Designing a nanobody against a Mycobacteroides carbonic anhydrase

The site considered here, on a carbonic anhydrase from Mycobacteroides, posed a problem of mixed chemistry. Its loops and helices presented acidic side chains alongside methionines, prolines and a histidine. A binder had to cover nonpolar surface while compensating any polar group that it pulled away from water. All structures and outcomes described here were model predictions, and none was measured.

Target sequence: MNRRALLLSGITLVAVAACERDSTTAVTTEPSPGHSDPLEALKAGNARFAGGQMAHPHQSPSRRAELTGDQDPMAIVFSCIDSRVPPEIVFDQGLGDLFVVRTGAQDYDALIEGSIEYGAVMDHTPLMVVLGHQRCGAVTAAVKSLEQHNPAPAHLADIVEALKPAYLRAKQARQNSLDDLIEGTIRAQIQLTVNALRADPPLASNTKNNELRIVGAYYTLDTGVVSWLDQ

Starting nanobody sequence: EVQLVESGGGVVQPGGSLRLSCAASGFTLSTYNVYWYRQAAGIERELIASILRSGYIYYVDSVKGRFTISRDNSENTMYLQMNSLRAEDTGLYYCAAWRREGYGPPKKYWGQGTLVTVSS

Here is the predicted structure of the unmutated complex.
């Protein structure tokens, strides 16, 4: 009664239909993130996450029903498999808001590249984020393997080879410690990946036409804050 | 038939305002991603603003804060409010609507364009 009364008493403040909790009209009254730029929506969501004020948007049964026939995410997030960095949680987003591709250290091959391109090519998704993170385990393993000339086992060796250009770029800068080299490699890998995706032929026409913005980002495990790498 | 028709273009002084309209017929505009593009003379057409079906709104940096895209579902029309106009905003303005067609090529409809001239 009281929650329903609050929704009904809100009718005097709402020009839109806000009726029964389980009706389709209740779902349509939630403010759409479409009142803000996709990048600003991610920044705001991360601020809520880092501040302990998560809104948990777009997780209702009505939202799920709304999406059964189609989707239209505002962004593609390409990030690490690290269990501490789930994009939907870190950005406080919900069902249908993001395309998410996750691999070790956000490296990719041709099949993964197809997944990364999907939203931009098929849905005209306007934002792509390459999200690396503090103390990435895949990067740590790769840096240690390369520093010690100690091969990684199995297909982890393929990840090490994919990370080598970022490692070499980070080594060109003066590093005070192995930890600095690891963090430098993480940041270099983000930038090299952003640069490669901006030059990727299926994506390049969209970036030239302003249809797609590709940005790099870095998640700090200690604070929960995403820093944006403009380039 | 499916149509997008722009209107509201014209000649305006620097610092002035214009409101462009894009009326859709033959389809429900709110079920499409909708776009405004701009084409200056001798340059390729560029996206300047969009509203996704999901309601997210995007602006290119050069118009952000000056232009406002909006949609009126009851009139099946979208708008571009252009404030603080500059000479570099001069060009043909096109509306477009886009929707995925299952696994086939996406379908995109274009308007014919409306001319905006910003000159002193």
């Amino acid at each position: 009664m009281n929650r329903r009364a609050l929704l009904l008493s809100g009718i005097t403040l709402v020009a839109v239909a806000a009726c029964e909790r389980d009706s389709t009209t209740a779902v349509t009254t939630e403010p759409s993130p479409g009142h803000s730029d996709p990048l600003e929506a991610l920044k705001a969501g991360n601020a809520r996450f880092a501040g302990g004020q998560m809104a948990h948007p777009h997780q209702s049964p009505s939202r799920r029903a709304e999406l059964t026939g189609d989707q239209d995410p505002m962004a593609i997030v390409f990030s690490c498999i690290d269990s501490r960095v789930p994009p939907e949680i870190v950005f406080d987003q919900g069902l249908g808001d993001l395309f998410v591709v996750r691999t070790g250290a956000q490296d990719y091959d041709a099949l993964i590249e197809g997944s990364i391109e999907y939203g931009a090519v098929m849905d005209h998704t306007p934002l792509m984020v390459v999200l690396g993170h503090q103390r990435c385990g895949a990067v740590t393993a790769a840096v240690k393997s390369l520093e010690q000339h100690n091969p990684a086992p199995a297909h982890l060796a393929d990840i090490v080879e994919a990370l080598k250009p970022a490692y070499l770029r980070a080594k060109q800068a003066r590093q005070n410690s192995l930890d600095d080299l690891i963090e430098g490699t993480i940041r270099a890998q983000i930038q090299l990946t952003v640069n490669a995706l901006r030059a990727d032929p299926p994506l390049a026409s969209n970036t030239k036409n302003n249809e797609l913005r590709i940005v790099g980002a870095y998640y700090t495990l200690d604070t929960g804050v995403v820093s944006w790498l403009d380039q | 038939e499916v149509q997008l028709v722009e209107s509201g273009g014209g000649v305006v002084q620097p610092g002035g305002s214009l409101r462009l309209s894009c009326a859709a017929s033959g389809f429900t505009l709110s079920t499409y991603n909708v776009y405004w593009y701009r084409q200056a003379a001798g340059i390729e057409r560029e996206l300047i603003a969009s509203i996704l079906r999901s309601g997210y709104i995007y602006y290119v940096d050069s118009v952000k804060g000056r232009f406002t895209i909006s949609r009126d579902n009851s009139e099946n029309t979208m708008y571009l409010q252009m404030n603080s106009l500059r000479a570099e905003d001069t060009g043909l303005y096109y509306c477009a609507a886009w929707r995925r067609e299952g696994y086939g090529p996406p379908k995109k409809y274009w308007g014919q364009g409306t001319l905006v001239t910003v000159s002193s």

Numbering runs sequentially along each chain, without an antibody scheme, and residues belong to the binder unless marked as the target's. The starting design met the target through its framework and all three binding loops, CDR1, CDR2 and CDR3. Each round edited the baseline, meaning the best design so far.

Round 1 tried L52V+Y58V in CDR2. L52 had rested against target M74 and P126, while Y58 had hydrogen-bonded to the backbone of target N210. In predicted binding, the pair was a step backward from the baseline. The binder could no longer be placed reliably, so its new contacts were unknown. Valine may have been too short to reach the nonpolar patch from position 52, although either edit could have been responsible.

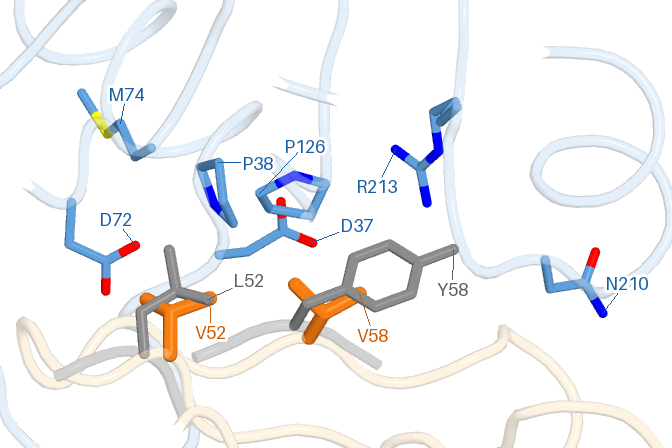
L52V+Y58V near target M74, P126 and N210, with old side chains in gray, new ones in orange and target residues in blue. Dashes in these pictures mark polar contacts in a single prediction; only those that persist from model to model count as bonds in the text.

Round 2 tried S54A+K107E. In CDR2, S54 had lain against target D72 and hydrogen-bonded with it, whereas K107 in CDR3 had no steady partner. The computed result was tighter binding, and this design became the baseline. Neither new residue held a lasting contact, and R53 loosened its hold on target Q71 and D72. However, I57 gained a backbone hydrogen bond with target D37, and both K108 and the backbone of P106 bonded to target H124. Removing the serine hydroxyl may have let the loops settle differently, but the charge reversal could also have contributed.

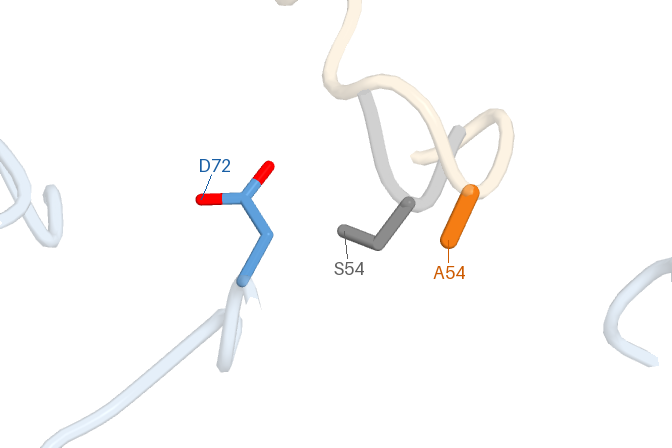
S54A beside target D72.

Round 3 tried A54V+R100N. A54 had no regular contact, but R100 in CDR3 had formed a hydrogen bond to target Y118 and a salt bridge with target D123. The edits were predicted to make the nanobody bind far worse. No dependable pose emerged. Asparagine lacks arginine's reach and positive charge, so a lost salt bridge was a plausible cause, perhaps compounded by added bulk at position 54.

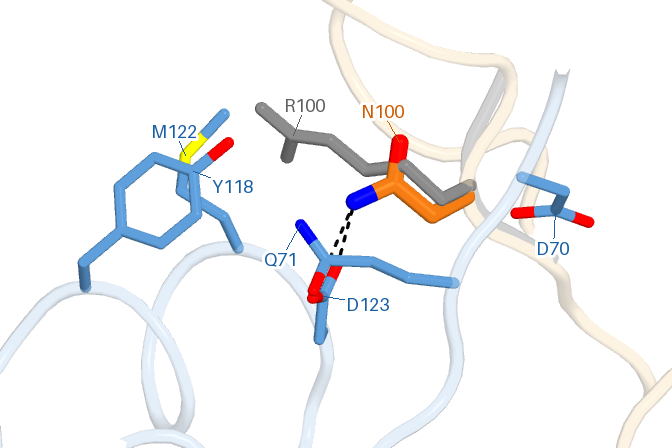
R100N near target Y118, M122 and D123, with the old binder laid onto the new pose.

Round 4 tried Y56M+R100L. The CDR2 residue Y56 had covered target P38, A41 and M74, and R100 had engaged target Y118 and D123. The modelled outcome for binding was a steep decline. The binder's placement was uncertain, leaving only chemistry as a guide. A flexible methionine probably replaced a flat ring poorly, and leucine could supply neither of arginine's polar interactions.

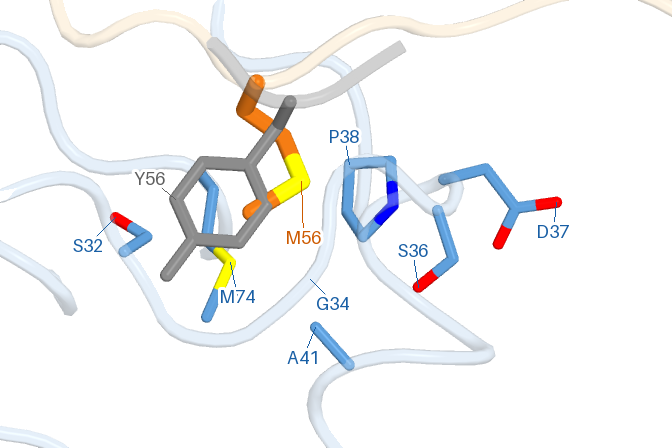
Y56M near target P38, A41 and M74.

Round 5 tried Y35V+G104R. Y35 in CDR1 had grazed target H124, and G104 in CDR3 had brushed target M122. In predicted binding, this was a step down from the baseline. V35 made no steady contact, and R104 still only skimmed the methionine. R100 and P105 gained packing against target D123 and M122, respectively, but E46 lost its packing against target N209. P106 and K108 also lost their hydrogen bonds to target H124, which may have outweighed the gains.

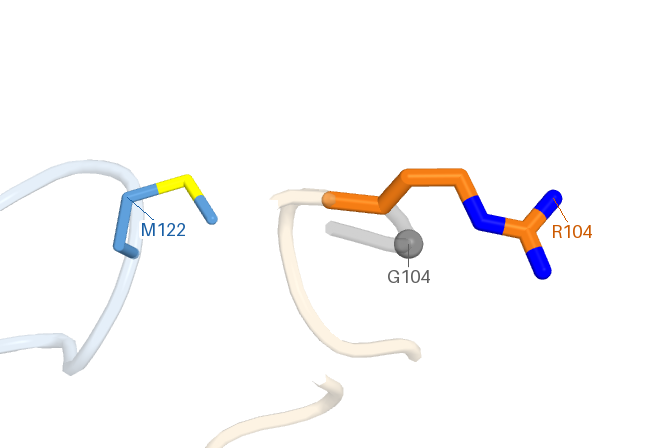
G104R beside target M122, with the old binder laid onto the new pose.

Round 6 tried T31D+N33T in CDR1. T31 had no consistent partner, and N33 had hydrogen-bonded to target D72. Computed binding was essentially unaltered, and the baseline was kept. D31 remained unengaged, T33 preserved the hydrogen bond, and R53 recovered its earlier contacts with target Q71 and D72. Threonine's hydroxyl apparently stood in for asparagine's amide, since both can donate a hydrogen bond to a carboxylate.

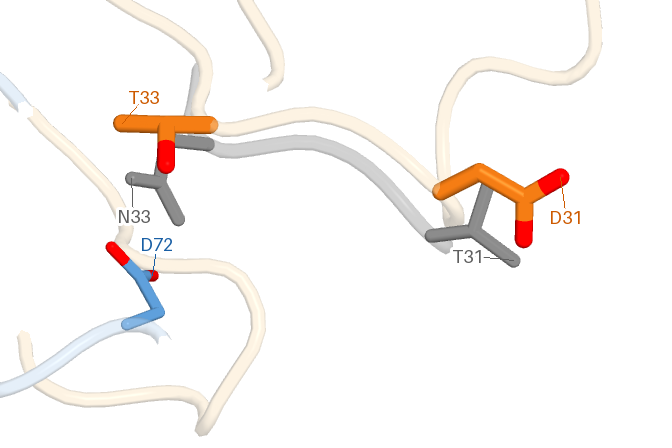
T31D+N33T with target D72.

Round 7 tried A54Y+Y56I. A54 had made no lasting contact, while Y56 had lain across target P38, A41 and M74. The nanobody was predicted to bind much worse with these edits. There was no trustworthy pose to inspect. Branched isoleucine probably could not cover the patch as the ring had, and a tyrosine two positions away appeared to offer no rescue.

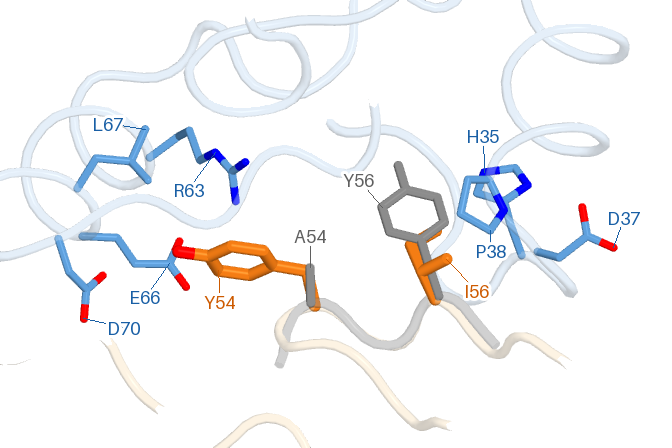
A54Y+Y56I near target H35, D37, P38 and D70.

Round 8 tried N33R+G55N. N33 had bonded to target D72, and G55 in CDR2 had lightly touched target H35. The predicted outcome for binding was a decline. The geometry of the complex was left unresolved. Although arginine complements aspartate in charge, it may have been too long for a place that accepted asparagine and threonine. Replacing glycine could also have strained the loop.

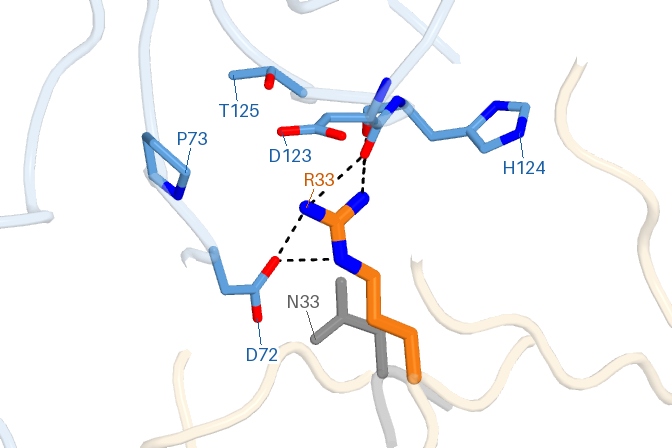
N33R near target D72, D123 and H124.

Round 9 tried Y58T+W98F. In this baseline, Y58 had leaned on target R213, and W98 in CDR3 had sat against target D123 and H124. In predicted binding, the pair was a large improvement, and it became the new baseline. T58 now met target P38, F98 kept the tryptophan's partners, and R99 gained a salt bridge with target D70. Meanwhile, I57 and K64 lost their bonds to target D37, and E46 lost its packing against target N209. The smaller side chains may have allowed a better overall fit, though neither edit was tested alone.

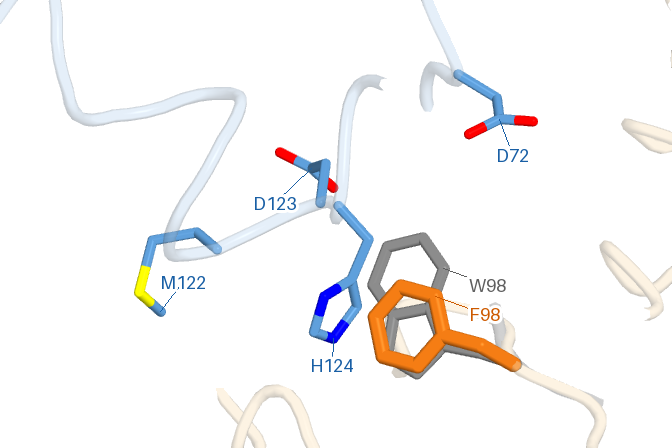
W98F near target D123 and H124.

Round 10 tried Y56F+P106S. Y56 had contacted target S36, P38, A41 and M74. P106 in CDR3 had pressed against target M122 and bonded through its backbone to target H124. Computed binding was much weaker. F56 kept the nonpolar partners but lost target S36, and S106 had no steady contact, although P105 moved against target M122. The likely costs were proline's packing and rigidity, the tyrosine hydroxyl, or both.

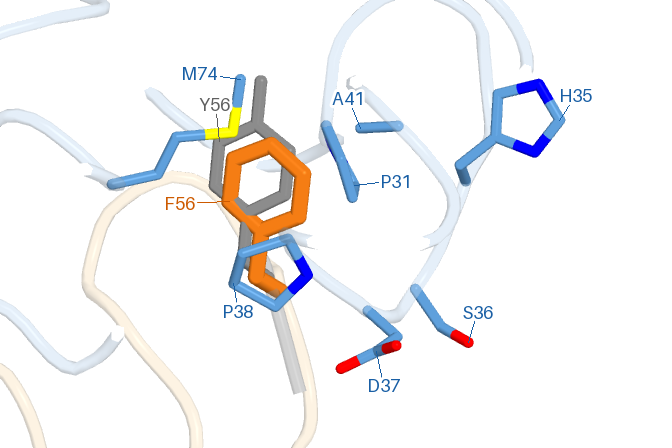
Y56F near target S36, P38, A41 and M74.

Round 11 tried G55R+F98L. G55 had just reached target T29 and S36, and F98 had rested on target D123 and H124. The edits were expected to make the nanobody bind far worse. R55 only grazed target S36, and L98 retained the ring's partners. R53 regained contacts with target Q71 and D72, but the R99 salt bridge to target D70 and the P106 bond to target H124 disappeared. Losing either glycine's flexibility or the flat ring may have shifted the loops.

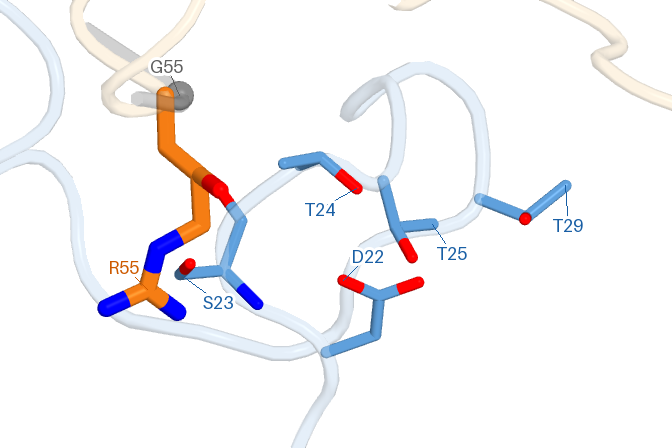
G55R near target D22, T25 and T29.

Round 12 tried I57N+R100H. I57 in CDR2 had lain against target S36, with a hydrogen bond joining their backbones, and R100 had engaged target Y118, M122 and D123. The modelled outcome for binding was a large decline. N57 kept the contacts with target S36. H100 touched target M122 and hydrogen-bonded to its backbone and to target D123, but the salt bridge and the bond to target Y118 were gone. P106 also lost its bond to target H124. A shorter, mostly neutral histidine was probably a poor substitute for arginine, though I57N could have shared the blame.

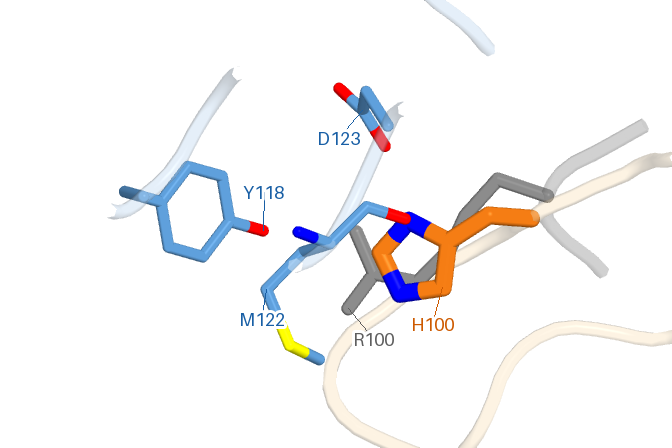
R100H with target Y118, M122 and D123.

Round 13 tried I57L+T58K. I57 had paired with target S36, and T58 had nestled against target P38. In predicted binding, this was a long step backward. No reliable arrangement of the complex was found. A long, charged lysine may have fitted badly beside the proline, or leucine may have supported the backbone pairing less well than isoleucine, which branches closer to the backbone.

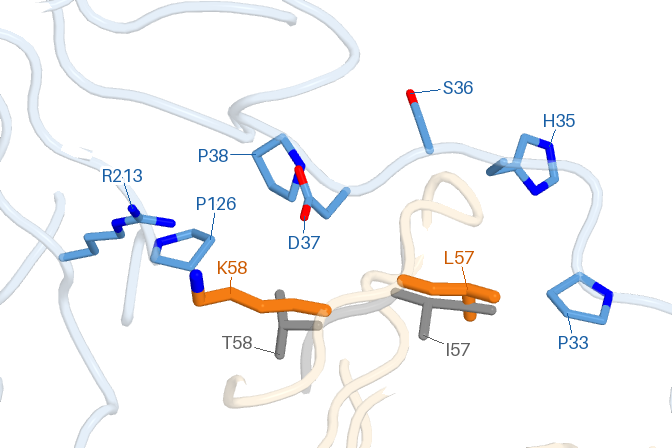
I57L+T58K near target S36, P38 and R213.

Round 14 tried G55R+I57Y. G55 had brushed target T29 and S36, and I57 had held that serine through packing and a backbone bond. The computation gave much weaker binding. With the pose in doubt, contacts could not explain the result, but two bulkier side chains may have crowded this part of CDR2.

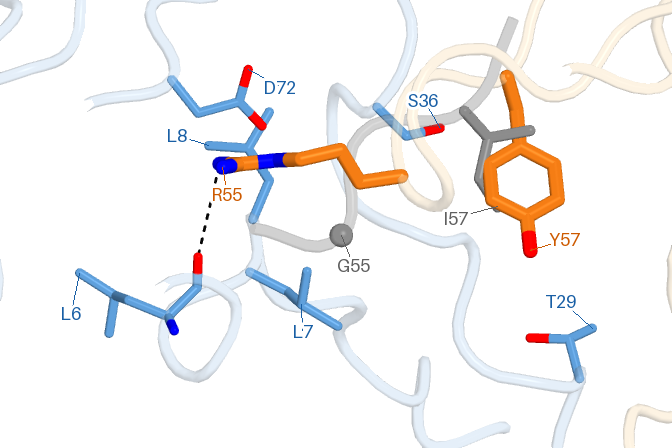
G55R+I57Y near target T29, S36 and D72.

The best design overall came from round 9. It carried S54A+Y58T+W98F+K107E, had a confidently modelled interface, and was predicted to bind far better than the starting nanobody.

Final sequence: EVQLVESGGGVVQPGGSLRLSCAASGFTLSTYNVYWYRQAAGIERELIASILRAGYITYVDSVKGRFTISRDNSENTMYLQMNSLRAEDTGLYYCAAFRREGYGPPEKYWGQGTLVTVSS

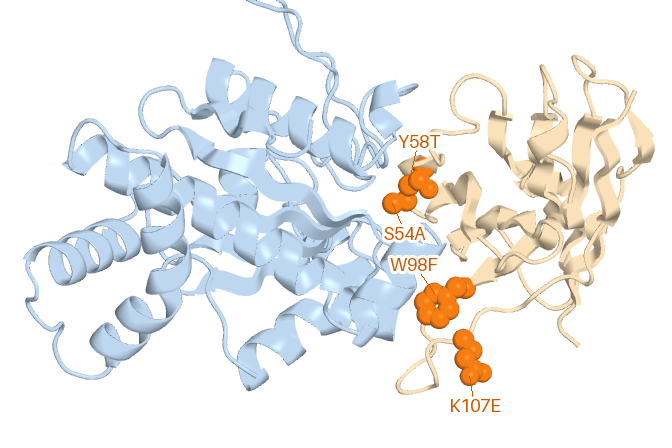
The final complex, with the target in pale blue, the binder in pale orange and the side chains that differ from the start as orange spheres.

Because edits came in pairs, preferences at single positions remained inferences. The predictions favored long, positive side chains facing the target's acids: R53 and R99 at target D70, R100 at target D123, and K108 at target E211. A short hydrogen-bond donor at position 33 suited target D72. The framework residues Y37, E46 and L47 held target N209 to E211 but were never varied.

Around target S36, P38, M74 and P126, the predictions favored leucine at binder position 52, tyrosine at 56, isoleucine at 57 and a compact threonine at 58. Around target M122 to H124, they favored phenylalanine at 98 and proline at 106. They argued against adding bulk at 54 or 55, placing long cations at 33 or 58, replacing Y56 or R100, and disturbing the hydrogen bonds to target H124.